Student: The target is a C_GCAxxG_C_C family protein from Desulfovibrionaceae. Its site is a mostly helical surface, formed by stretches near both ends of the chain.

Target sequence: MSCAQALATTYADLVGLREEQAKALASGFGLGMGRKQTCGALTVALMLSGLAGKGDACASLMDAFEKEMGSTQCAFFVDQFGYSRCRDLLRFVSRQLNERAFG

Starting minibinder, 91 residues: QSILDRFDEFLRGEISKAEFNQVLLEADSLSRAEQVRIAKEMARRLLDFARRNARSEREFRDIIYSLRNPIRRFTLVTGSLSDDEFEALFQ

Predicted complex (target, then binder):
């Protein structure tokens, strides 16, 4: 299960999604949409924020992610570190979600 | 006292999963050892709760599956357990 799917399933209950719906929605965003583009965990965090009624703050979340983690792009992390940063990315976005949407 | 007591309140239906999720904001003040201990204890309490309240094996699994996400969010926010370690708590 990708980092995107892990985040989506972990928060599915708070946004009224079934686990299988959350997995399905997140399935296309692994490895930066399969092209090492925008981090899938970040993309899912934006979608969860939207479901929580906080979607208008998406630029702020993107900016915070880039500032703290160094980039929004999967290639930045994978090309330099492999998958070793995935846990840190998930930890960061889950903290942001709890503060911004679910706190 | 606070996180585990609030988790018991959640299991009893006295606070919602959204209300319990707000309690997770307190988790950063805990040491790594405390975070691990609390995650494991919440899992133990959920398993005990499910055993006391389930009438069948299917209902036992349904209770676990429906109520374990607050624990997963705690382990994710703290980094206290890997995904594999989290899943192992319920296998």
């Amino acid at each position: 299960m990708s980092c995107a799917q892990a985040l989506a399933t972990t928060y599915a209950d708070l946004v009224g999604l079934r686990e299988e719906q959350a997995k399905a929605l997140a399935s296309g965003f692994g490895l930066g949409m399969g092209r090492k583009q925008t981090c899938g965990a970040l993309t899912v965090a934006l979608m969860l924020s939207g479901l929580a009624g906080k979607g208008d703050a998406c630029a702020s979340l993107m900016d915070a992610f880039e500032k703290e983690m160094g980039s929004t792009q999967c290639a930045f992390f994978v090309d330099q570190f492999g998958y070793s940063r995935c846990r840190d990315l998930l930890r960061f976005v889950s903290r942001q979600l709890n503060e911004r949407a679910f706190g | 006292q606070s996180i585990l007591d609030r988790f018991d309140e959640f299991l009893r239906g006295e606070i919602s999963k959204a209300e319990f999720n707000q309690v997770l904001l307190e988790a950063d003040s805990l040491s790594r050892a405390e975070q691990v201990r609390i995650a494991k204890e919440m899992a133990r309490r959920l398993l005990d709760f499910a055993r006391r309240n389930a009438r069948s094996e299917r209902e036992f699994r349904d209770i676990i599956y429906s109520l374990r996400n607050p624990i997963r969010r705690f382990t994710l926010v703290t980094g206290s357990l890997s995904d594999d370690e989290f899943e192992a708590l319920f296998q």

How are swaps in the binder judged?

Tutor: Each trial is compared with the best design so far. Every structure and every effect on binding comes from computation, not experiment.

Student: The first trial is K17H and A18R, in binder helix 2. Lys17 rests against target Asp13 and Leu14, while Ala18 grazes target Leu14 and Phe102. What happens?

Tutor: The modelled interaction gets stronger, and both swaps are kept. His17 hydrogen-bonds to target Asp13; Arg18 bonds to the target's Leu14 backbone and lies against its Phe102. Arginine's longer reach may help, though either swap could be responsible.

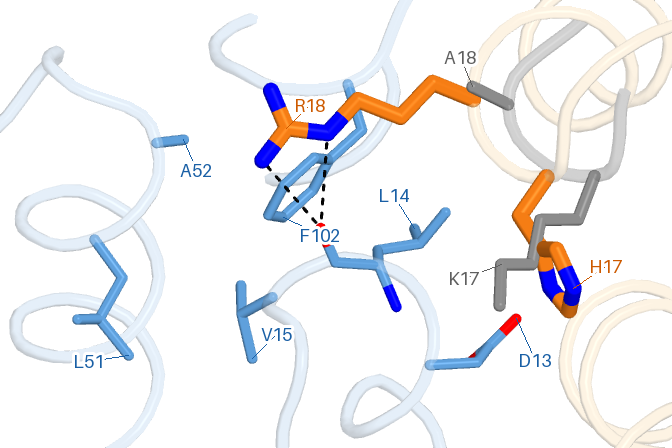
K17H and A18R near target Asp13, Leu14 and Phe102, with old side chains gray, new ones orange and target residues blue. Dashes in these pictures mark polar contacts in a single prediction; the description keeps to bonds found in a majority of the models.

Student: What about H17L, N69F and P70K? His17 and Asn69 hydrogen-bond to target Asp13, which Pro70 skims. Asn69, in helix 4, also bonds to the target backbone at Thr9 and Thr10.

Tutor: A large predicted loss. No reliable bound arrangement emerges, so the new contacts are unknown. Leucine and phenylalanine side chains cannot hydrogen-bond, which may matter on this polar patch.

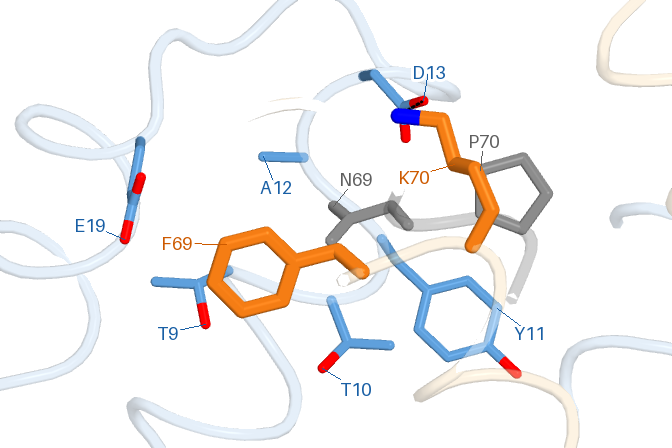
N69F and P70K near target Thr9, Thr10 and Asp13.

Student: And R18W with D28W? Arg18 contacts target Leu14 and Phe102, and Asp28 forms a salt bridge with target Arg95.

Tutor: This is expected to be a weaker binder. The tryptophans touch those same residues, but the hydrogen bond and salt bridge disappear. Bulk apparently does not make up for them.

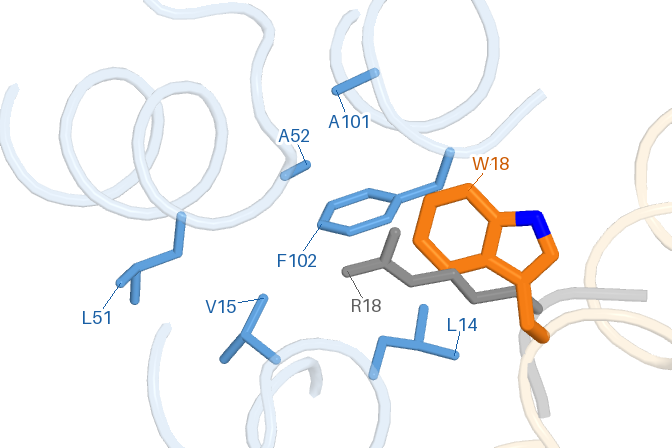
R18W near target Leu14 and Phe102.

Student: Next are P70Y, L76I and L81F. Pro70 skims target Asp13; Leu76 nestles among target Arg87, Leu90, Arg91 and Ser94; and Leu81's backbone bonds to that Arg87.

Tutor: The design is far less likely to bind, by the model, which cannot place it with confidence. Two added rings or isoleucine's branching might disturb the fit.

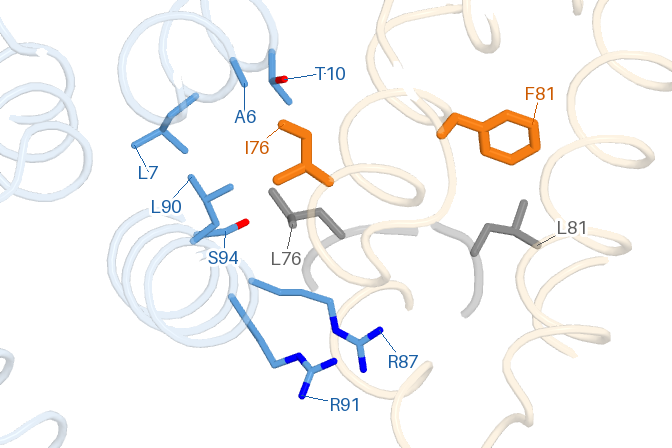
L76I and L81F near target Arg87, Leu90 and Ser94.

Student: How do Q22N and V77I fare? Gln22 bonds to the backbone of target Gly103, and Val77 sits against target Ser94 and Arg95.

Tutor: They bring a predicted loss. Asn22 still touches target Gly103 but loses the bond, perhaps because it is shorter. Ile77 makes backbone bonds to target Arg91 and Arg95 but leaves Ser94, and binder Asn21 loses its bond to target Phe102.

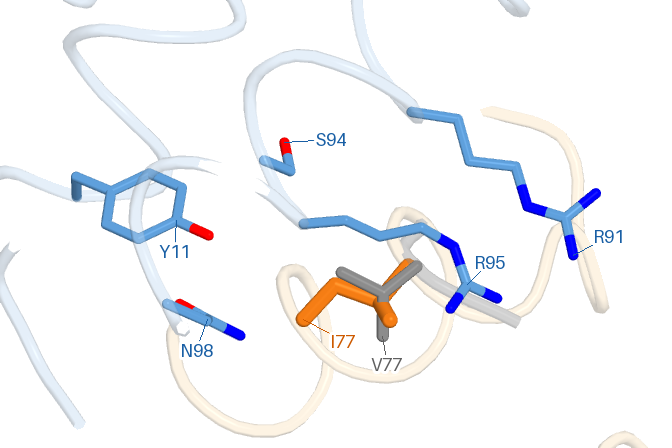
V77I near target Arg91, Ser94 and Arg95.

Student: What of D28Y and T75E? Asp28 pairs with target Arg95, while Thr75 hardly reaches target Arg87.

Tutor: The modelled interaction gets weaker. Tyr28 hydrogen-bonds to target Asn98 instead, and Glu75 stays marginal. As with tryptophan at binder position 28, the missing salt bridge is a plausible cost.

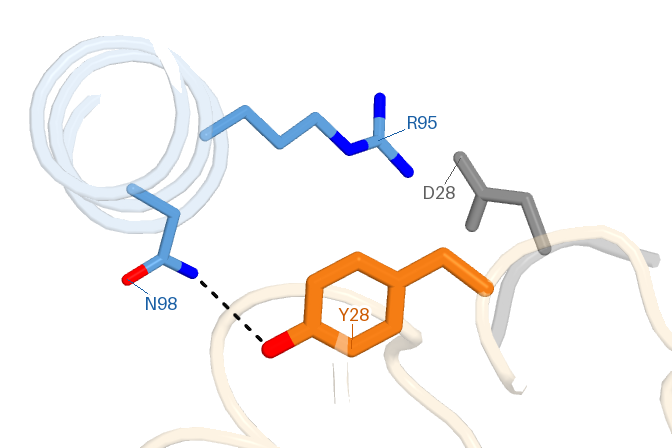
D28Y near target Arg95 and Asn98.

Student: Then come R18M, V77E and S82T. Arg18 contacts target Leu14 and Phe102, Val77 meets target Ser94 and Arg95, and Ser82 grazes target Arg87.

Tutor: This is expected to be a much weaker binder. Met18 keeps its neighbors without the hydrogen bond, and Thr82 stays peripheral. Glu77 bonds to target Tyr11, Ser94 and Asn98, but binder Asn69 loses bonds to target Thr10 and Asp13. Burying a charge may cost more than the new bonds repay.

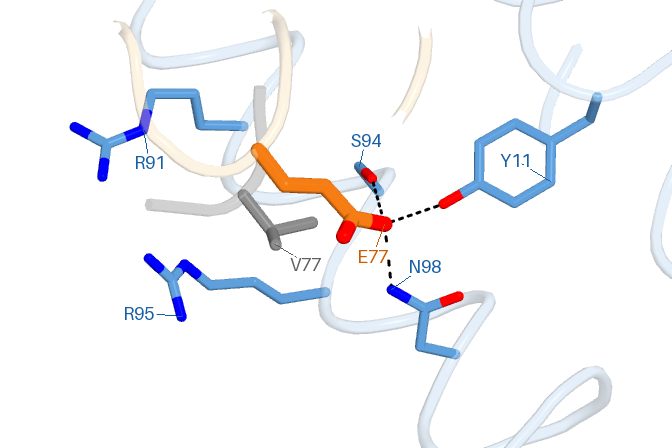
V77E near target Tyr11, Ser94 and Asn98.

Student: And N69R with R72G? Asn69 bonds to target Thr9, Thr10 and Asp13; Arg72 bonds to that Thr9 and leans on Thr10.

Tutor: The predicted loss is large, with no trustworthy complex to inspect. Arginine may be too long for asparagine's place, while glycine removes a side chain and tends to loosen helices.

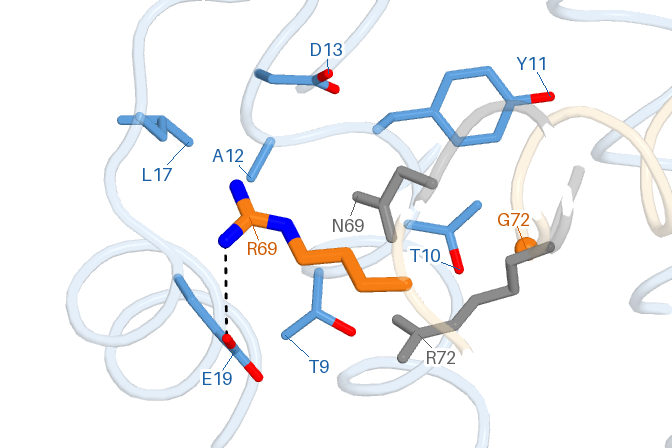
N69R and R72G near target Thr9, Thr10 and Asp13.

Student: What about R72F and V77T? Arg72 contacts target Thr9 and Thr10, and Val77 contacts target Ser94 and Arg95.

Tutor: By the model, binding is far less likely, and the binder's placement is uncertain. Losing arginine's hydrogen bond could hurt, as could trading a valine methyl for a polar hydroxyl.

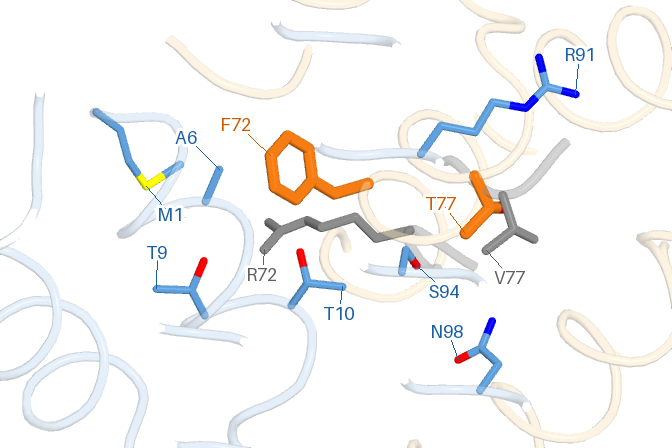
R72F and V77T near target Thr9, Thr10 and Ser94.

Student: Next are L24I, I71V and D83L. Leu24 and Ile71 have no consistent target contact; Asp83, in helix 5, forms a salt bridge with target Arg87.

Tutor: A predicted gain, and all three carry forward. Leu83 settles against target Met1 and Ala6, Ile24 grazes target Asn98, and Val71 stays off the interface. Binder Asn21 gains contacts with target Asn98, and binder His17 shifts from target Asp13 to Leu14. The new nonpolar contact may outweigh the salt bridge, but no swap is isolated.

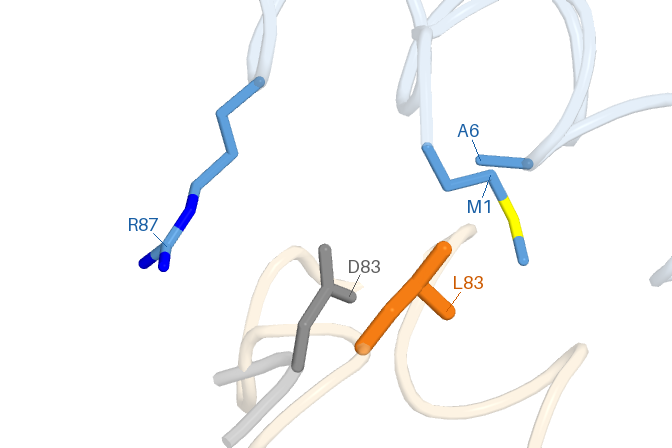
D83L near target Met1, Ala6 and Arg87.

Student: How about L25D and R73D? Leu25 lies against target Arg95, Asn98 and Glu99. Arg73 touches target Thr10, Tyr11 and Leu14 and pairs with its Asp13.

Tutor: The modelled interaction gets much weaker, leaving no dependable pose. Both swaps put negative charge near acidic target residues, so repulsion and lost packing are plausible causes.

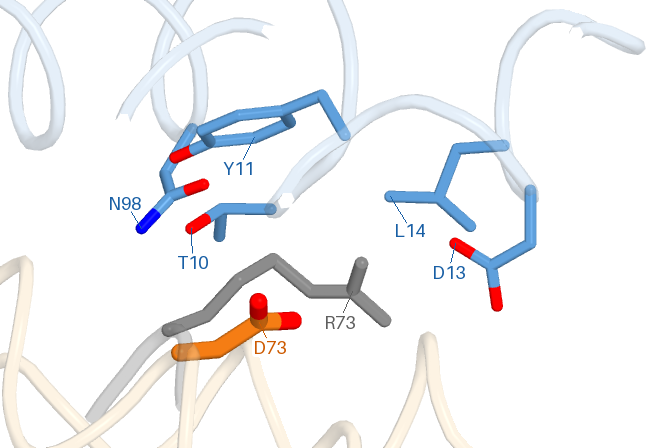
R73D near target Thr10, Tyr11, Asp13 and Leu14.

Student: And N69Y with R73N? Asn69 now hydrogen-bonds to target Asp13, which is also Arg73's salt-bridge partner.

Tutor: This is expected to be a weaker binder. Tyr69 touches target Thr9 and Thr10 and bonds to its Glu19, while Asn73 bonds to target Tyr11. Neither engages target Asp13, which may explain the loss.

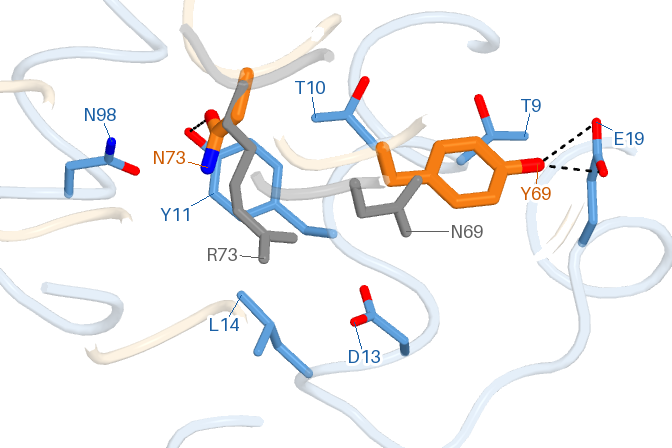
N69Y and R73N near target Tyr11, Asp13 and Glu19.

Student: What do D5E, Q22R and L67K do? Gln22 now bonds to the target's Asn98 backbone and touches its Gly103. Asp5 and Leu67 make no lasting target contact.

Tutor: Predicted binding is about the same, so the swaps are not kept. Arg22 touches target Gly103 without the hydrogen bond, and Glu5 and Lys67 remain outside the interface.

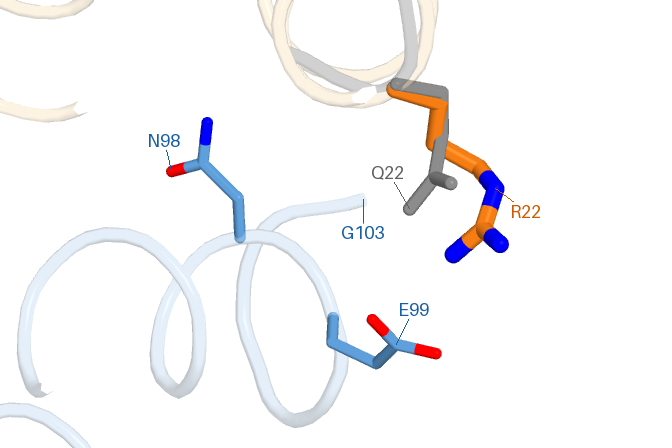
Q22R near target Asn98, Glu99 and Gly103.

Student: Then H17I and L25D? His17 rests on target Leu14, and Leu25 on target Arg95, Asn98 and Glu99.

Tutor: A large predicted loss. Ile17 touches target Asp13, Asp25 finds no stable partner, and binder Asn21 stops packing against target Asn98. Both trials containing L25D fare badly, suggesting that leucine's nonpolar surface matters, though neither tests it alone.

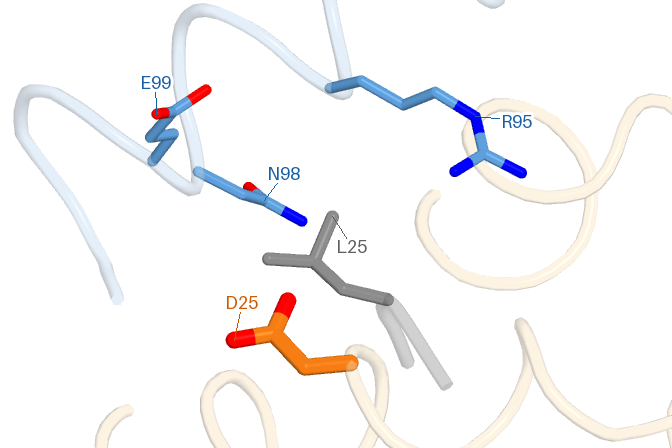
L25D near target Arg95, Asn98 and Glu99.

Student: What about R72Y and G79W? Arg72 contacts target Thr9 and Thr10 and now pairs with its Glu19. Gly79, in a loop, makes a backbone bond to target Arg87.

Tutor: The design is much less likely to bind, by the model. Tyr72 lies against target Ala6 and Thr10, and Trp79 against target Arg87, without the old polar bonds. Binder His17 and Asn21 also lose contacts, so the rings may displace the binder.

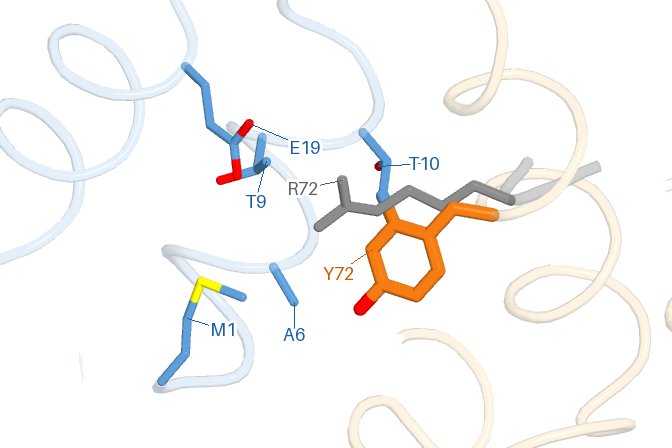
R72Y near target Ala6, Thr10 and Glu19.

Student: Next are Q22R and T75V. Gln22 contacts target Asn98 and Gly103, while Thr75 has no regular target partner.

Tutor: This is expected to be a stronger binder, and it becomes the best design so far. Arg22 touches target Gly103, and Val75 stays off the interface. Binder Arg18 gains a bond to the target backbone at Gly103, as does binder Asn69 at Thr9 and Thr10. Q22R brings no predicted gain with its earlier companions, so T75V or the combination may matter; the swapped residues' own contacts don't explain it.

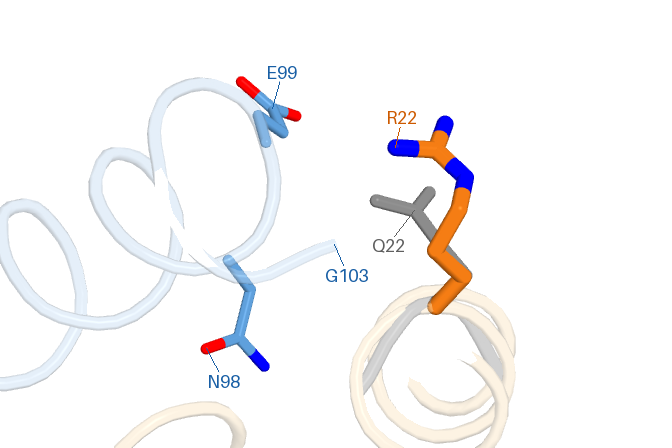
Q22R beside target Asn98, Glu99 and Gly103.

Student: And D28S with L76P? Asp28 now pairs with target Arg91 and Arg95, and Leu76 touches target Leu7 and Thr10.

Tutor: The modelled interaction gets far weaker. Ser28 scarcely reaches target Arg95, and Pro76 touches target Ser94 instead. The lost salt bridges probably hurt, and proline may distort binder helix 4.

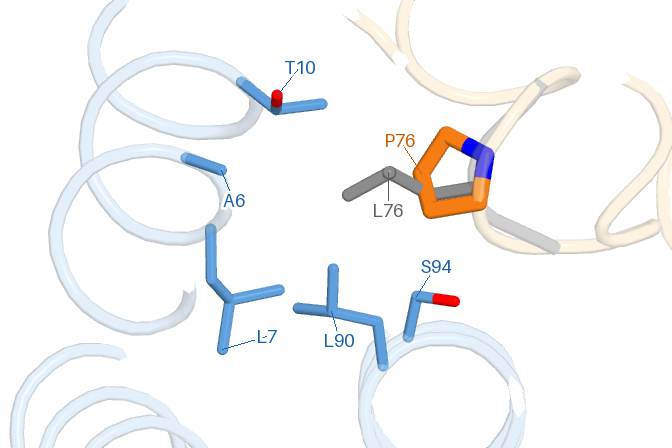
L76P near target Leu7, Thr10 and Ser94.

Student: How do N21K and L25F fare? Asn21 bonds to target Asn98 and Phe102; Leu25 covers target Arg95, Asn98 and Glu99.

Tutor: They bring a large predicted loss. Lys21 retains only target Phe102, Phe25 only target Asn98, and binder Arg18 loses contacts too. Larger side chains may crowd this end of the target.

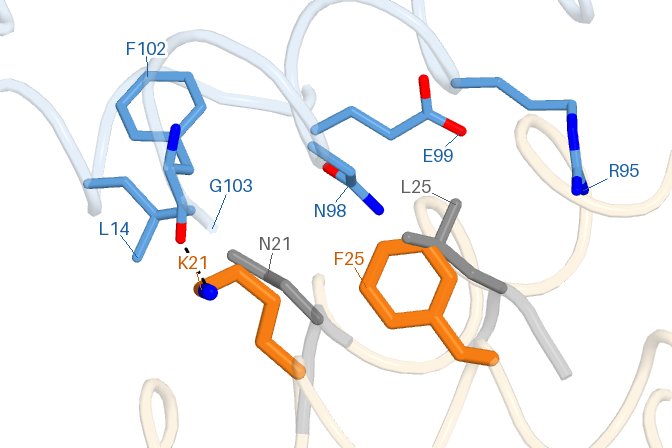
N21K and L25F near target Arg95, Asn98 and Phe102.

Student: What about R18S and N21S? Arg18 bonds to the target backbone at Ala101 and Gly103, and Asn21 to target Asn98 and Phe102.

Tutor: Binding is less likely, by the model. Ser18 only brushes target Phe102 and Gly103. Ser21 keeps its backbone bond to target Asn98 but merely touches Phe102. Serine seems too short to reach the target's backbone.

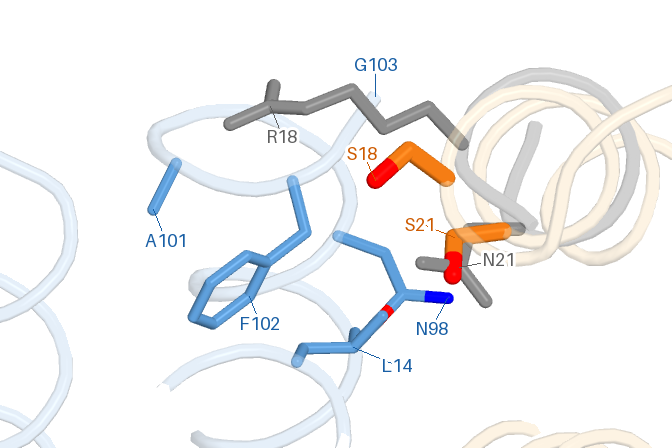
R18S and N21S near target Asn98, Ala101, Phe102 and Gly103.

Student: Which design is best overall?

Tutor: The one carrying K17H, A18R, Q22R, L24I, I71V, T75V and D83L. It is expected to be a much stronger binder than the start, and its interface is confidently predicted.

Final sequence: QSILDRFDEFLRGEISHREFNRVILEADSLSRAEQVRIAKEMARRLLDFARRNARSEREFRDIIYSLRNPVRRFVLVTGSLSLDEFEALFQ

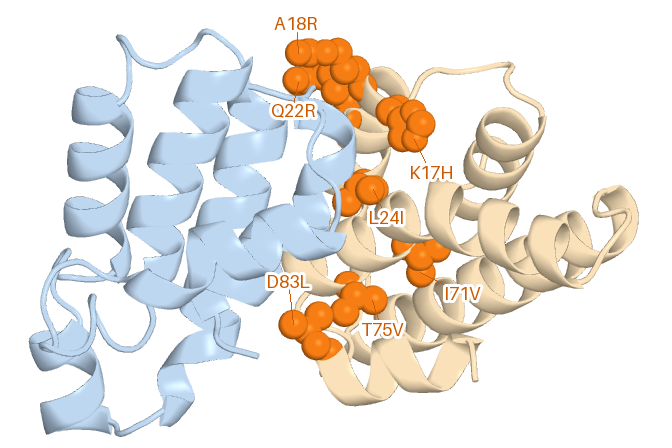
The final complex, with the target pale blue, the binder pale orange and side chains that differ from the start as orange spheres.

Student: So what does this target want from a binder?

Tutor: The predictions favor an interface carried by binder helices 2 and 4, although grouped swaps leave individual preferences tentative. On helix 2, they favor long Arg18 and compact Asn21 donating hydrogen bonds to the target's terminal backbone, nonpolar Leu25 against target Arg95, Asn98 and Glu99, and acidic Asp28 facing target Arg91 and Arg95.

On helix 4, they favor polar Asn69 and positive Arg72 and Arg73, which together engage target Thr9, Thr10, Asp13 and Glu19. Binder Leu76, Val77 and, in helix 5, Leu83 add modestly sized nonpolar contacts.

The predictions disfavor aromatic rings in place of the binder's polar contacts, acids at its positions 25, 73 and 77, glycine or proline replacing helix 4's contact residues, and side chains too short to reach their partners.